Researcher: The target is a predicted spore coat protein from Eubacteriales, possibly just one domain of it.

Target sequence: MDEKELMQDLLTSEKQVISAYSTGITETSCVNLRNTLVNNFKNAQDVQYKIFDTMRQKGWYPTKDAQATEVQQLKDQSNQMMSSLK

Starting binder: SIEREIDEVFEEFREEFGPDSVLVEALELRRRRARAELRVLAEAGAEPDPAVEEVLEVHVRAFRRELRRIRREIRRRRR

Here is the predicted structure of the unmutated complex.
């Protein structure tokens, strides 16, 4: 696994951790813990962006291909959602 | 101990990728977050919020997975 693959793996797992923070922040009743989770949530988002931006600068994130695929996927999802509203 | 194993992986990581690597920085910050959460949990006492245990569990699983993958790659490169 080269550095590119390691950064992709870190990006994926950081997104997973960010999701857990969001759930924990909304469910915890301890103020001190909530504040700690909120601070760590912000840090994790900053780290996720830094990994993403580094990958873009190095050309490791396929912007053109991913962008086109994402537009088509959003278009397909939108059409499917409109159909299911009936 | 888990802490010593983690220290060994970070030393190998810095040697392989350099101390200024975003990979190294990201993992160090993830480690700091986990430590802060564990400290607050320990200070809170006997019955932590289940939401806290869930976050820590996800955190620990992700961290252990990354450590294993990085160690495997470093060992592969050095063979």

Modeller: Every structure and binding effect discussed here is a prediction, not a measurement.

Researcher: Where does the binder variant S21M+A36Q+V52N+R76I belong: stronger, weaker or unchanged?

Modeller: Weaker, by prediction. N52 keeps valine's contact with target L33 and adds a hydrogen bond to target T28, while Q36 settles against target T36. M21 and I76 make no lasting contact. Elsewhere, binder R33 loses its packing against target Y21 and its backbone hydrogen bond to target N40, which may outweigh the gains.

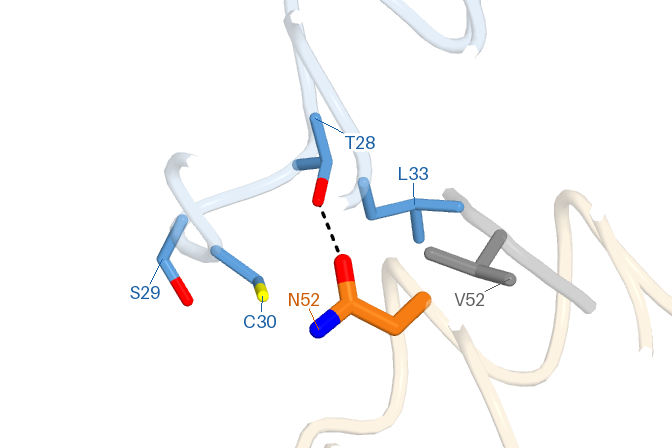
V52N is shown near target T28, S29, C30 and L33, with the old side chain gray, the new one orange and target residues blue. Only one of the repeated predictions is pictured each time, with dashes for its possible hydrogen bonds; the description keeps to bonds found in a majority of the models.

Researcher: What does V58I+E66D do to affinity?

Modeller: It sharply reduces predicted affinity. In the parent, still the starting design, V58 rests against target V17 and A20, and E66 against target D9 and L10. Both helix 3 mutations are conservative, yet the variant cannot be placed reliably on the target, so no new contacts explain the loss.

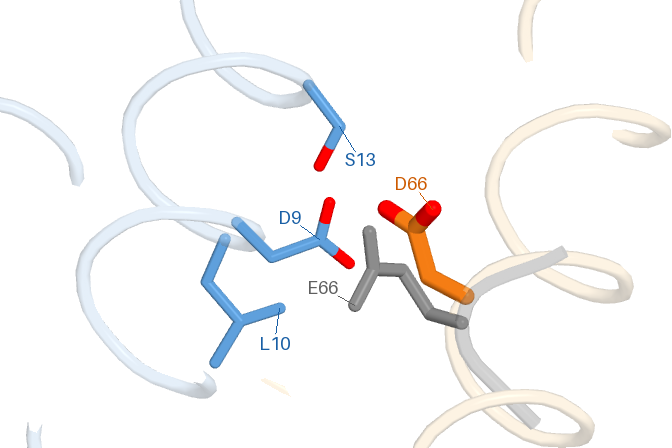
E66D is overlaid on the parent's pose beside target D9, L10 and S13.

Researcher: Does L29S+E37T weaken binding?

Modeller: No, it is predicted to strengthen it, and this becomes the parent. In helix 2, S29 only grazes target V47, where leucine packed. T37 keeps the hydrogen bond to target N40 but gives up glutamate's contacts with target Y21 and L37. The contacts don't readily explain the gain, though removing a charge beside those nonpolar surfaces might help.

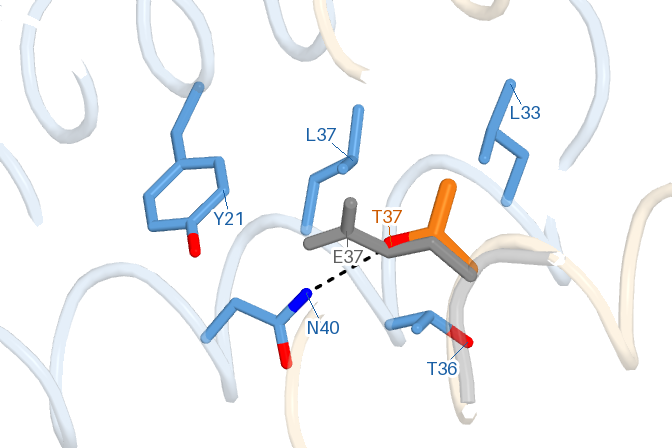
E37T is shown with target Y21, L37 and N40.

Researcher: What is the expected outcome of V22T+R33S+H59I+E73H relative to the parent?

Modeller: Binding is likely much impaired, and no dependable bound arrangement emerges. The parent's V22 sits among target M7, K50, I51 and T54, its R33 forms a salt bridge with target E14, and its H59 hydrogen-bonds to target Y21. Its E73 lies against target D2 and L6. Serine cannot keep that bridge, nor isoleucine that hydrogen bond, but no mutation can be blamed individually.

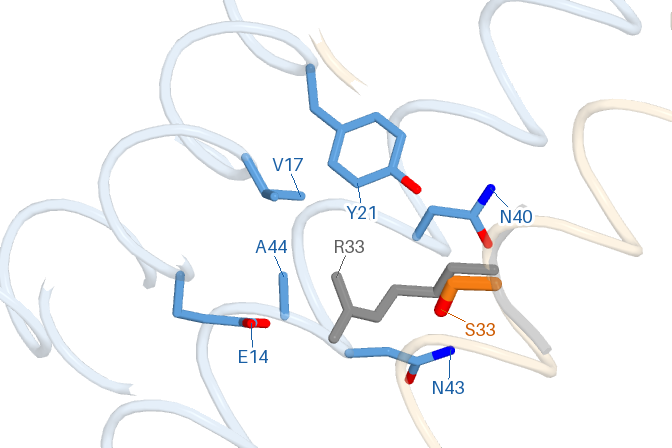
R33S is shown with target E14, Y21, N40 and A44.

Researcher: So if I introduce A26I+R33E+A62E+E73Y, does binding go down?

Modeller: Yes, predicted binding drops. E33 puts a negative charge beside target E14, turning an attraction into a probable repulsion. Binder position 26 switches from target L10 to I51, which binder V22 stops touching. E62 gains packing against target Q16 and V17, and Y73 adds target E3, but any benefit is hidden in the combination.

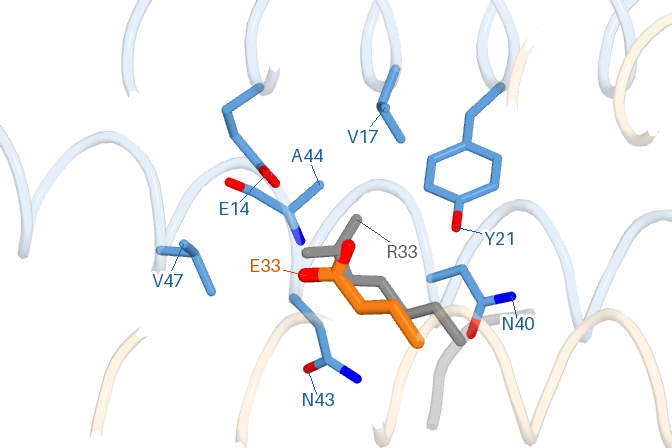
R33E is shown with target E14, N43 and A44.

Researcher: After A51T, how well does the binder bind?

Modeller: About as well as before, by prediction, so the parent stays. Early in helix 3, alanine touches target G24, and threonine also reaches target T28 and L33. Other contacts slip, including binder V40 with target N32, so the changes may cancel.

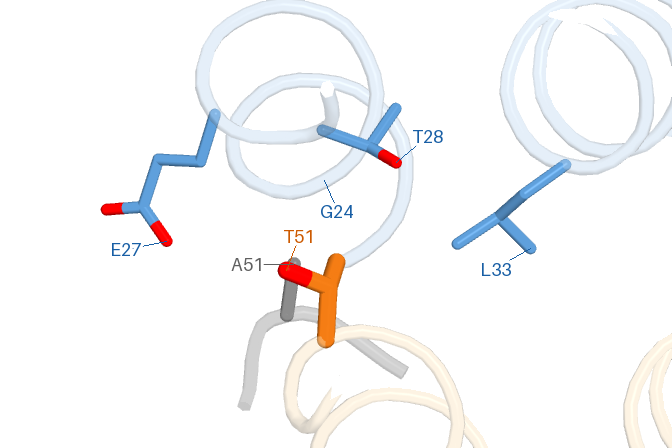
A51T is shown with target G24, E27, T28 and L33.

Researcher: Is E66R+I70M a stronger binder, a weaker one or no different?

Modeller: A weaker one, as modelled. R66 replaces a like-charge pairing with a salt bridge to target D9 and hydrogen-bonds to target S13, while M70 reaches target L10. Farther along the interface, however, binder D49, A51 and V55 lose contacts with target T28, G24 and Y21, respectively. The longer side chains may shift how helix 3 sits.

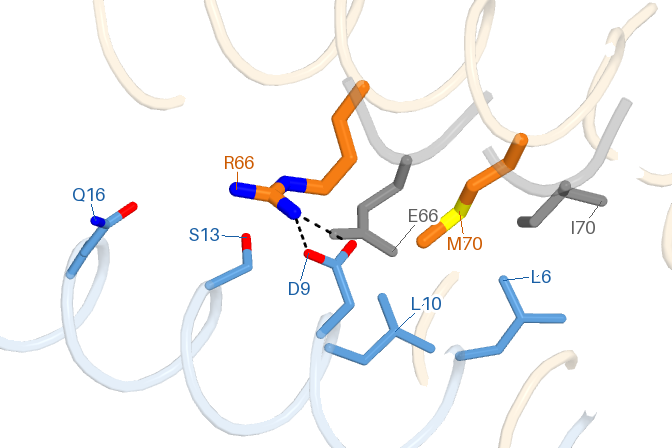
E66R+I70M is shown with target L6, D9, L10 and S13.

Researcher: What does H59E do to affinity for the target?

Modeller: It raises predicted affinity and is carried forward. In helix 3, glutamate keeps histidine's hydrogen bond and packing with target Y21 but leaves target V17. Binder R33 lets go of that tyrosine, while binder L41, A51 and V52 gain contacts with target L33, E27 and L37, respectively. This end of the binder may therefore seat more snugly.

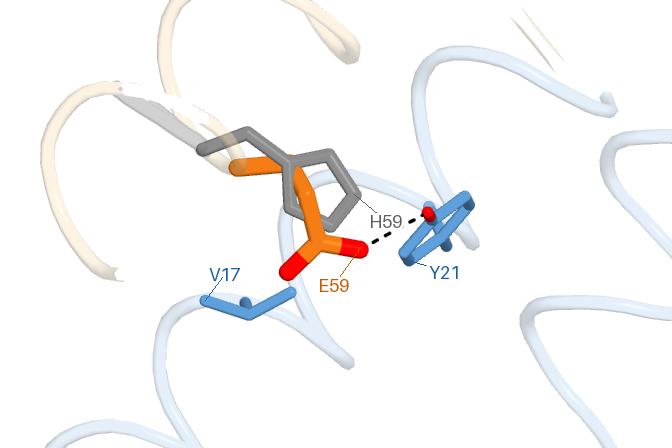
H59E is shown with target V17 and Y21.

Researcher: Does V40E+V52A+A62E+E73Y weaken binding?

Modeller: No, computed binding strengthens, making this the parent. Where alanine scarcely reached, E62 hydrogen-bonds to target S13 and lies against target V17. Y73 trades target M1 for E3 while staying on target D2 and L6. E40 keeps valine's partners, and A52 retains target L33 but loses L37. Fuller coverage along helix 3 may explain the gain, though the mutations aren't separated.

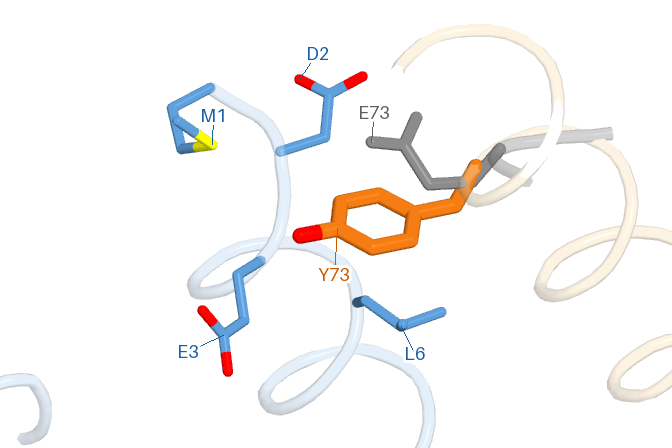
E73Y is shown with target M1, D2, E3 and L6.

Researcher: How is V22L+R33E+E40A+E66K expected to compare with that parent?

Modeller: Binding is likely to be severely impaired. L22 keeps the same neighbors, A40 loses target N32, and K66 forms a salt bridge with target E14. E33 gives up arginine's bridge to that glutamate, although it hydrogen-bonds to target Y21. The charge reversal at 33 is again a suspect, but the other mutations may contribute.

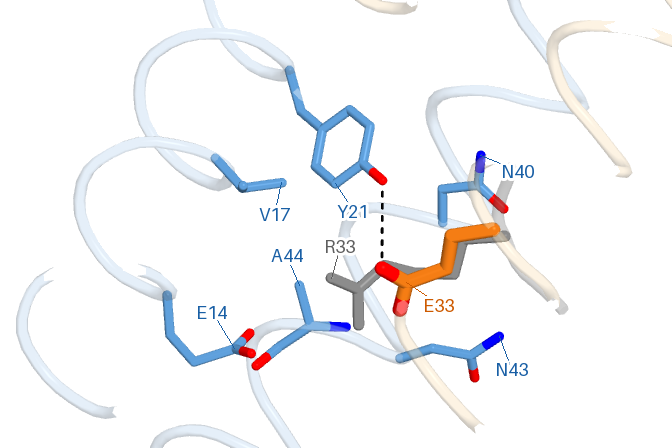
R33E is shown with target E14, Y21, N40 and A44.

Researcher: If I introduce R33E+R69S, does binding go down?

Modeller: Yes, it drops in the prediction. E33 loses the salt bridge to target E14. S69 keeps only a hydrogen bond to target D9, where arginine had a salt bridge and also lay against target L6. Every replacement of binder R33 so far accompanies a loss, suggesting that its positive charge suits this site, although it never changes alone.

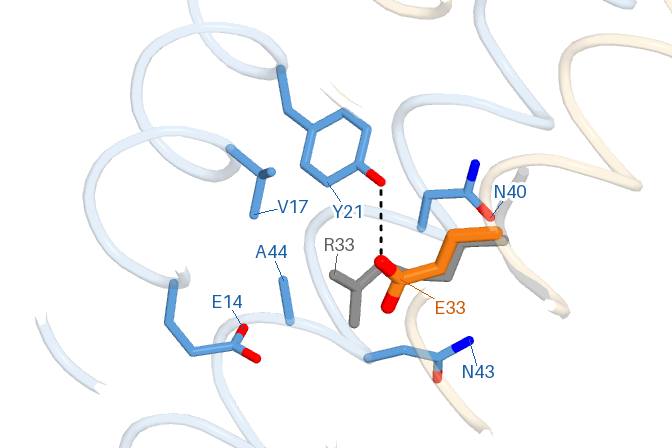
R33E is shown with target E14, V17, Y21 and N40.

Researcher: How well does it bind after A51T+E59R?

Modeller: Far less well, the prediction says. T51 touches target E27 just as alanine does. R59 abandons target Y21 for A20, and binder V55 loses that tyrosine too. Since A51T alone is neutral in an earlier parent, E59R is the likelier cause. Histidine and glutamate both hydrogen-bond to the tyrosine, whereas arginine may be too long to do so here.

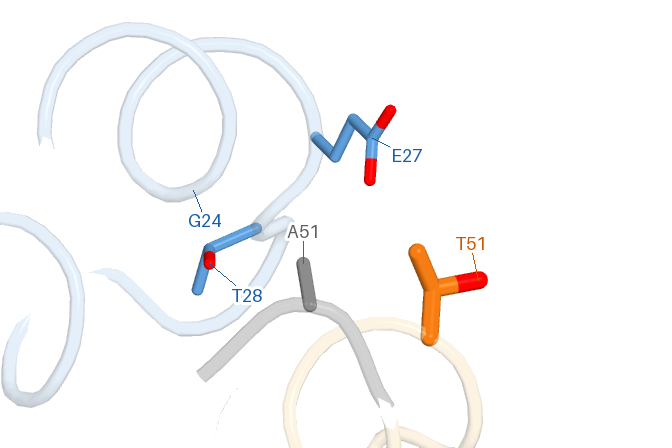
A51T is shown with target G24, E27 and T28.

Researcher: Which bin does R30M+R69I fall into: stronger, weaker or no change?

Modeller: No predicted change, so the parent stays. M30 loses arginine's hydrogen bond to target S13 and salt bridge to target E14. I69 leaves target L6 and D9 for M1. The contacts don't explain why this costs so little, but the tolerance at 69 points further toward R33E as the problem in R33E+R69S.

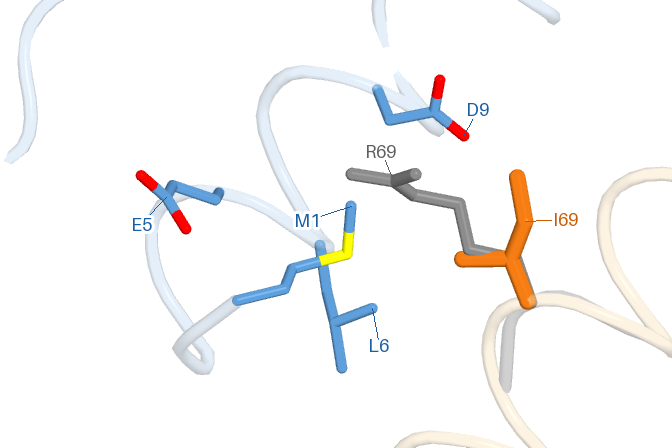
R69I is shown with target M1, E5, L6 and D9.

Researcher: What happens to affinity with L23V+A36M+R65V+E66D?

Modeller: Predicted affinity is about the same, and nothing is carried forward. V23 keeps target L10 but loses L6 and M7, M36 merely brushes the target, and V65 drops the bridge to target D9. D66 hydrogen-bonds to target S13 and no longer crowds that aspartate, perhaps compensating. Its tolerance here casts suspicion on V58I in V58I+E66D, though the backgrounds differ.

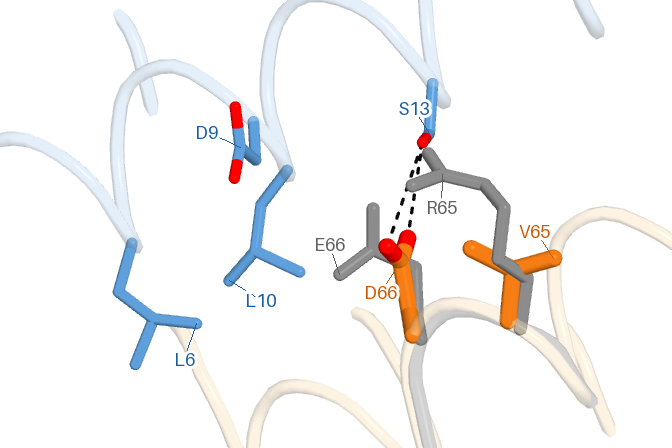
R65V+E66D is shown with target L6, D9, L10 and S13.

Researcher: Does A26I on its own weaken binding?

Modeller: Yes, it is predicted to. In helix 2, alanine fits against target L10, while isoleucine reaches toward target V47 and I51. Binder V22 then loses target I51, and binder L23 loses target L10. The branched side chain seems to crowd out its neighbors' packing.

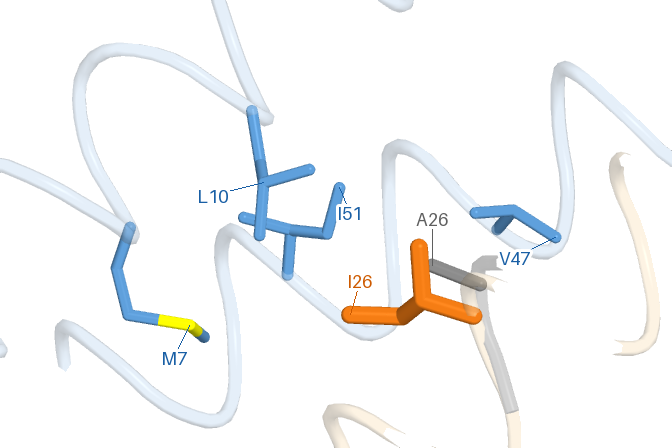
A26I is shown with target M7, L10, V47 and I51.

Researcher: What is the expected result of A36W+D49I+V55F+R69Y against the parent?

Modeller: Binding is likely greatly impaired. W36 makes little contact despite its size, and loop residue I49 loosens from target L33, as does binder A52. F55 adds target A20 to valine's partners, while Y69 stays against target D9 without a salt bridge. The added bulk may spoil the close fit, but no single cause is isolated.

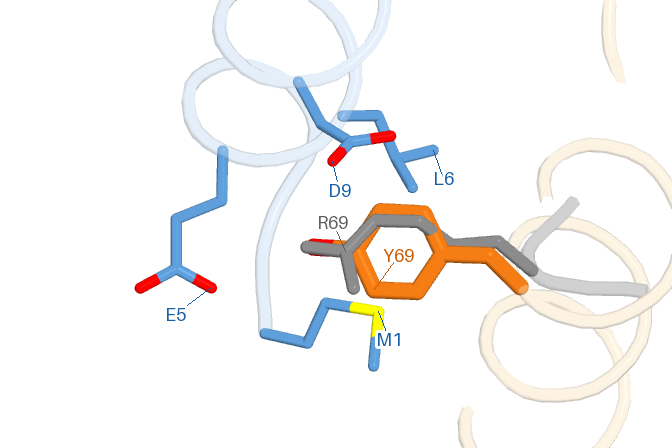
R69Y is shown with target M1, E5, L6 and D9.

Researcher: So if I introduce R72A, does binding go down?

Modeller: No, modelled binding holds steady, and the parent is kept. Neither arginine nor alanine makes a persistent target contact from this helix 3 position, so there is probably little to lose.

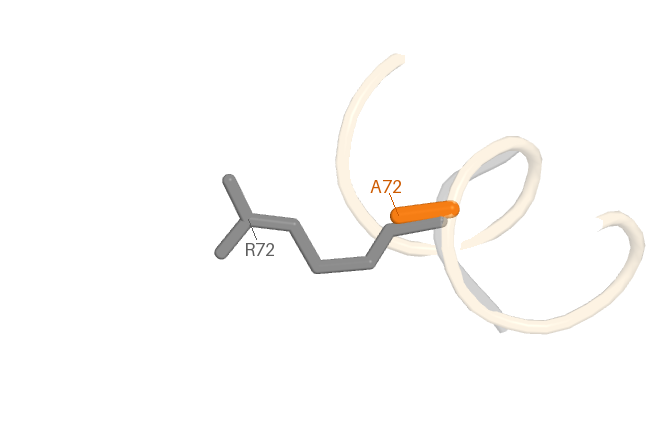
R72A is shown with no target residue close enough to draw.

Researcher: After R65V+R76K, how well does it bind?

Modeller: Probably about as well as before, according to the prediction, so the parent stands. V65 loses the salt bridge to target D9, and position 76 stays clear of the target with either side chain. That bridge again looks dispensable, perhaps because binder R69 also pairs with the same aspartate.

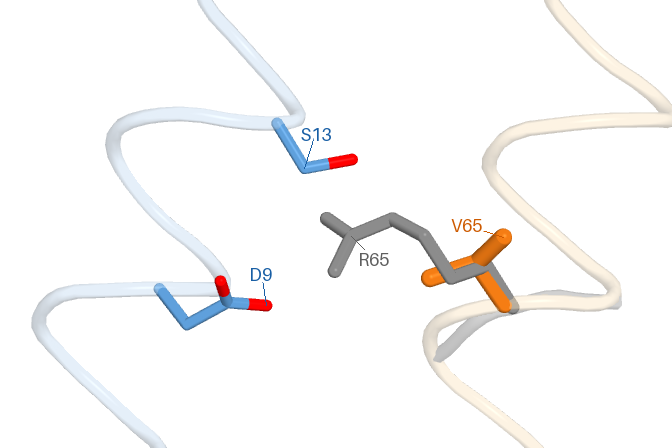
R65V is shown with target D9 and S13.

Researcher: Which design is best overall?

Modeller: The one carrying L29S+E37T, H59E and V40E+V52A+A62E+E73Y. It is predicted to bind far better than the start, with a confidently modelled interface.

Final binder: SIEREIDEVFEEFREEFGPDSVLVEALESRRRRARATLRELAEAGAEPDPAAEEVLEVEVREFRRELRRIRRYIRRRRR

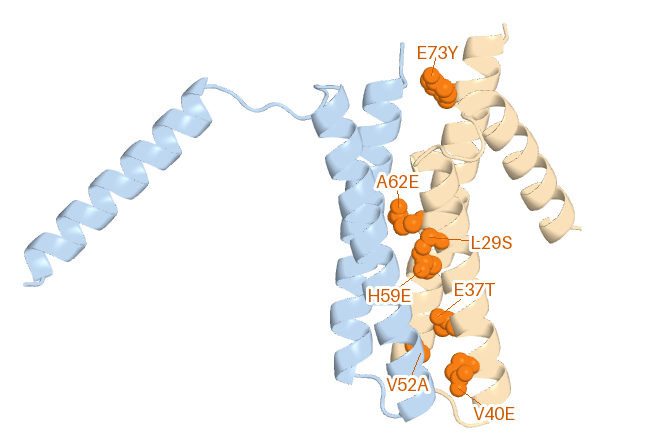
The final complex is shown with the target pale blue, the binder pale orange and side chains that differ from the start as orange spheres.

Researcher: What does this target want from a binder?

Modeller: The predictions favor two closely seated helices with well-placed polar groups. On binder helix 2, they favor nonpolar V22 and a small A26 against the patch around target M7, L10 and I51, and apparently a positive R33 facing target E14. On helix 3, they favor glutamate at 59, hydrogen-bonded to target Y21, with the compact valines at 55 and 58 retained. S29 with T37, and E40 with A52, E62 and Y73, are supported only as groups.

They disfavor isoleucine at 26 and probably arginine at 59, an acid at 33, or several bulky additions together. The salt bridges from binder R30, R65 and R69 appear replaceable in the combinations tried, and a new contact seems to offer little when it unseats existing ones.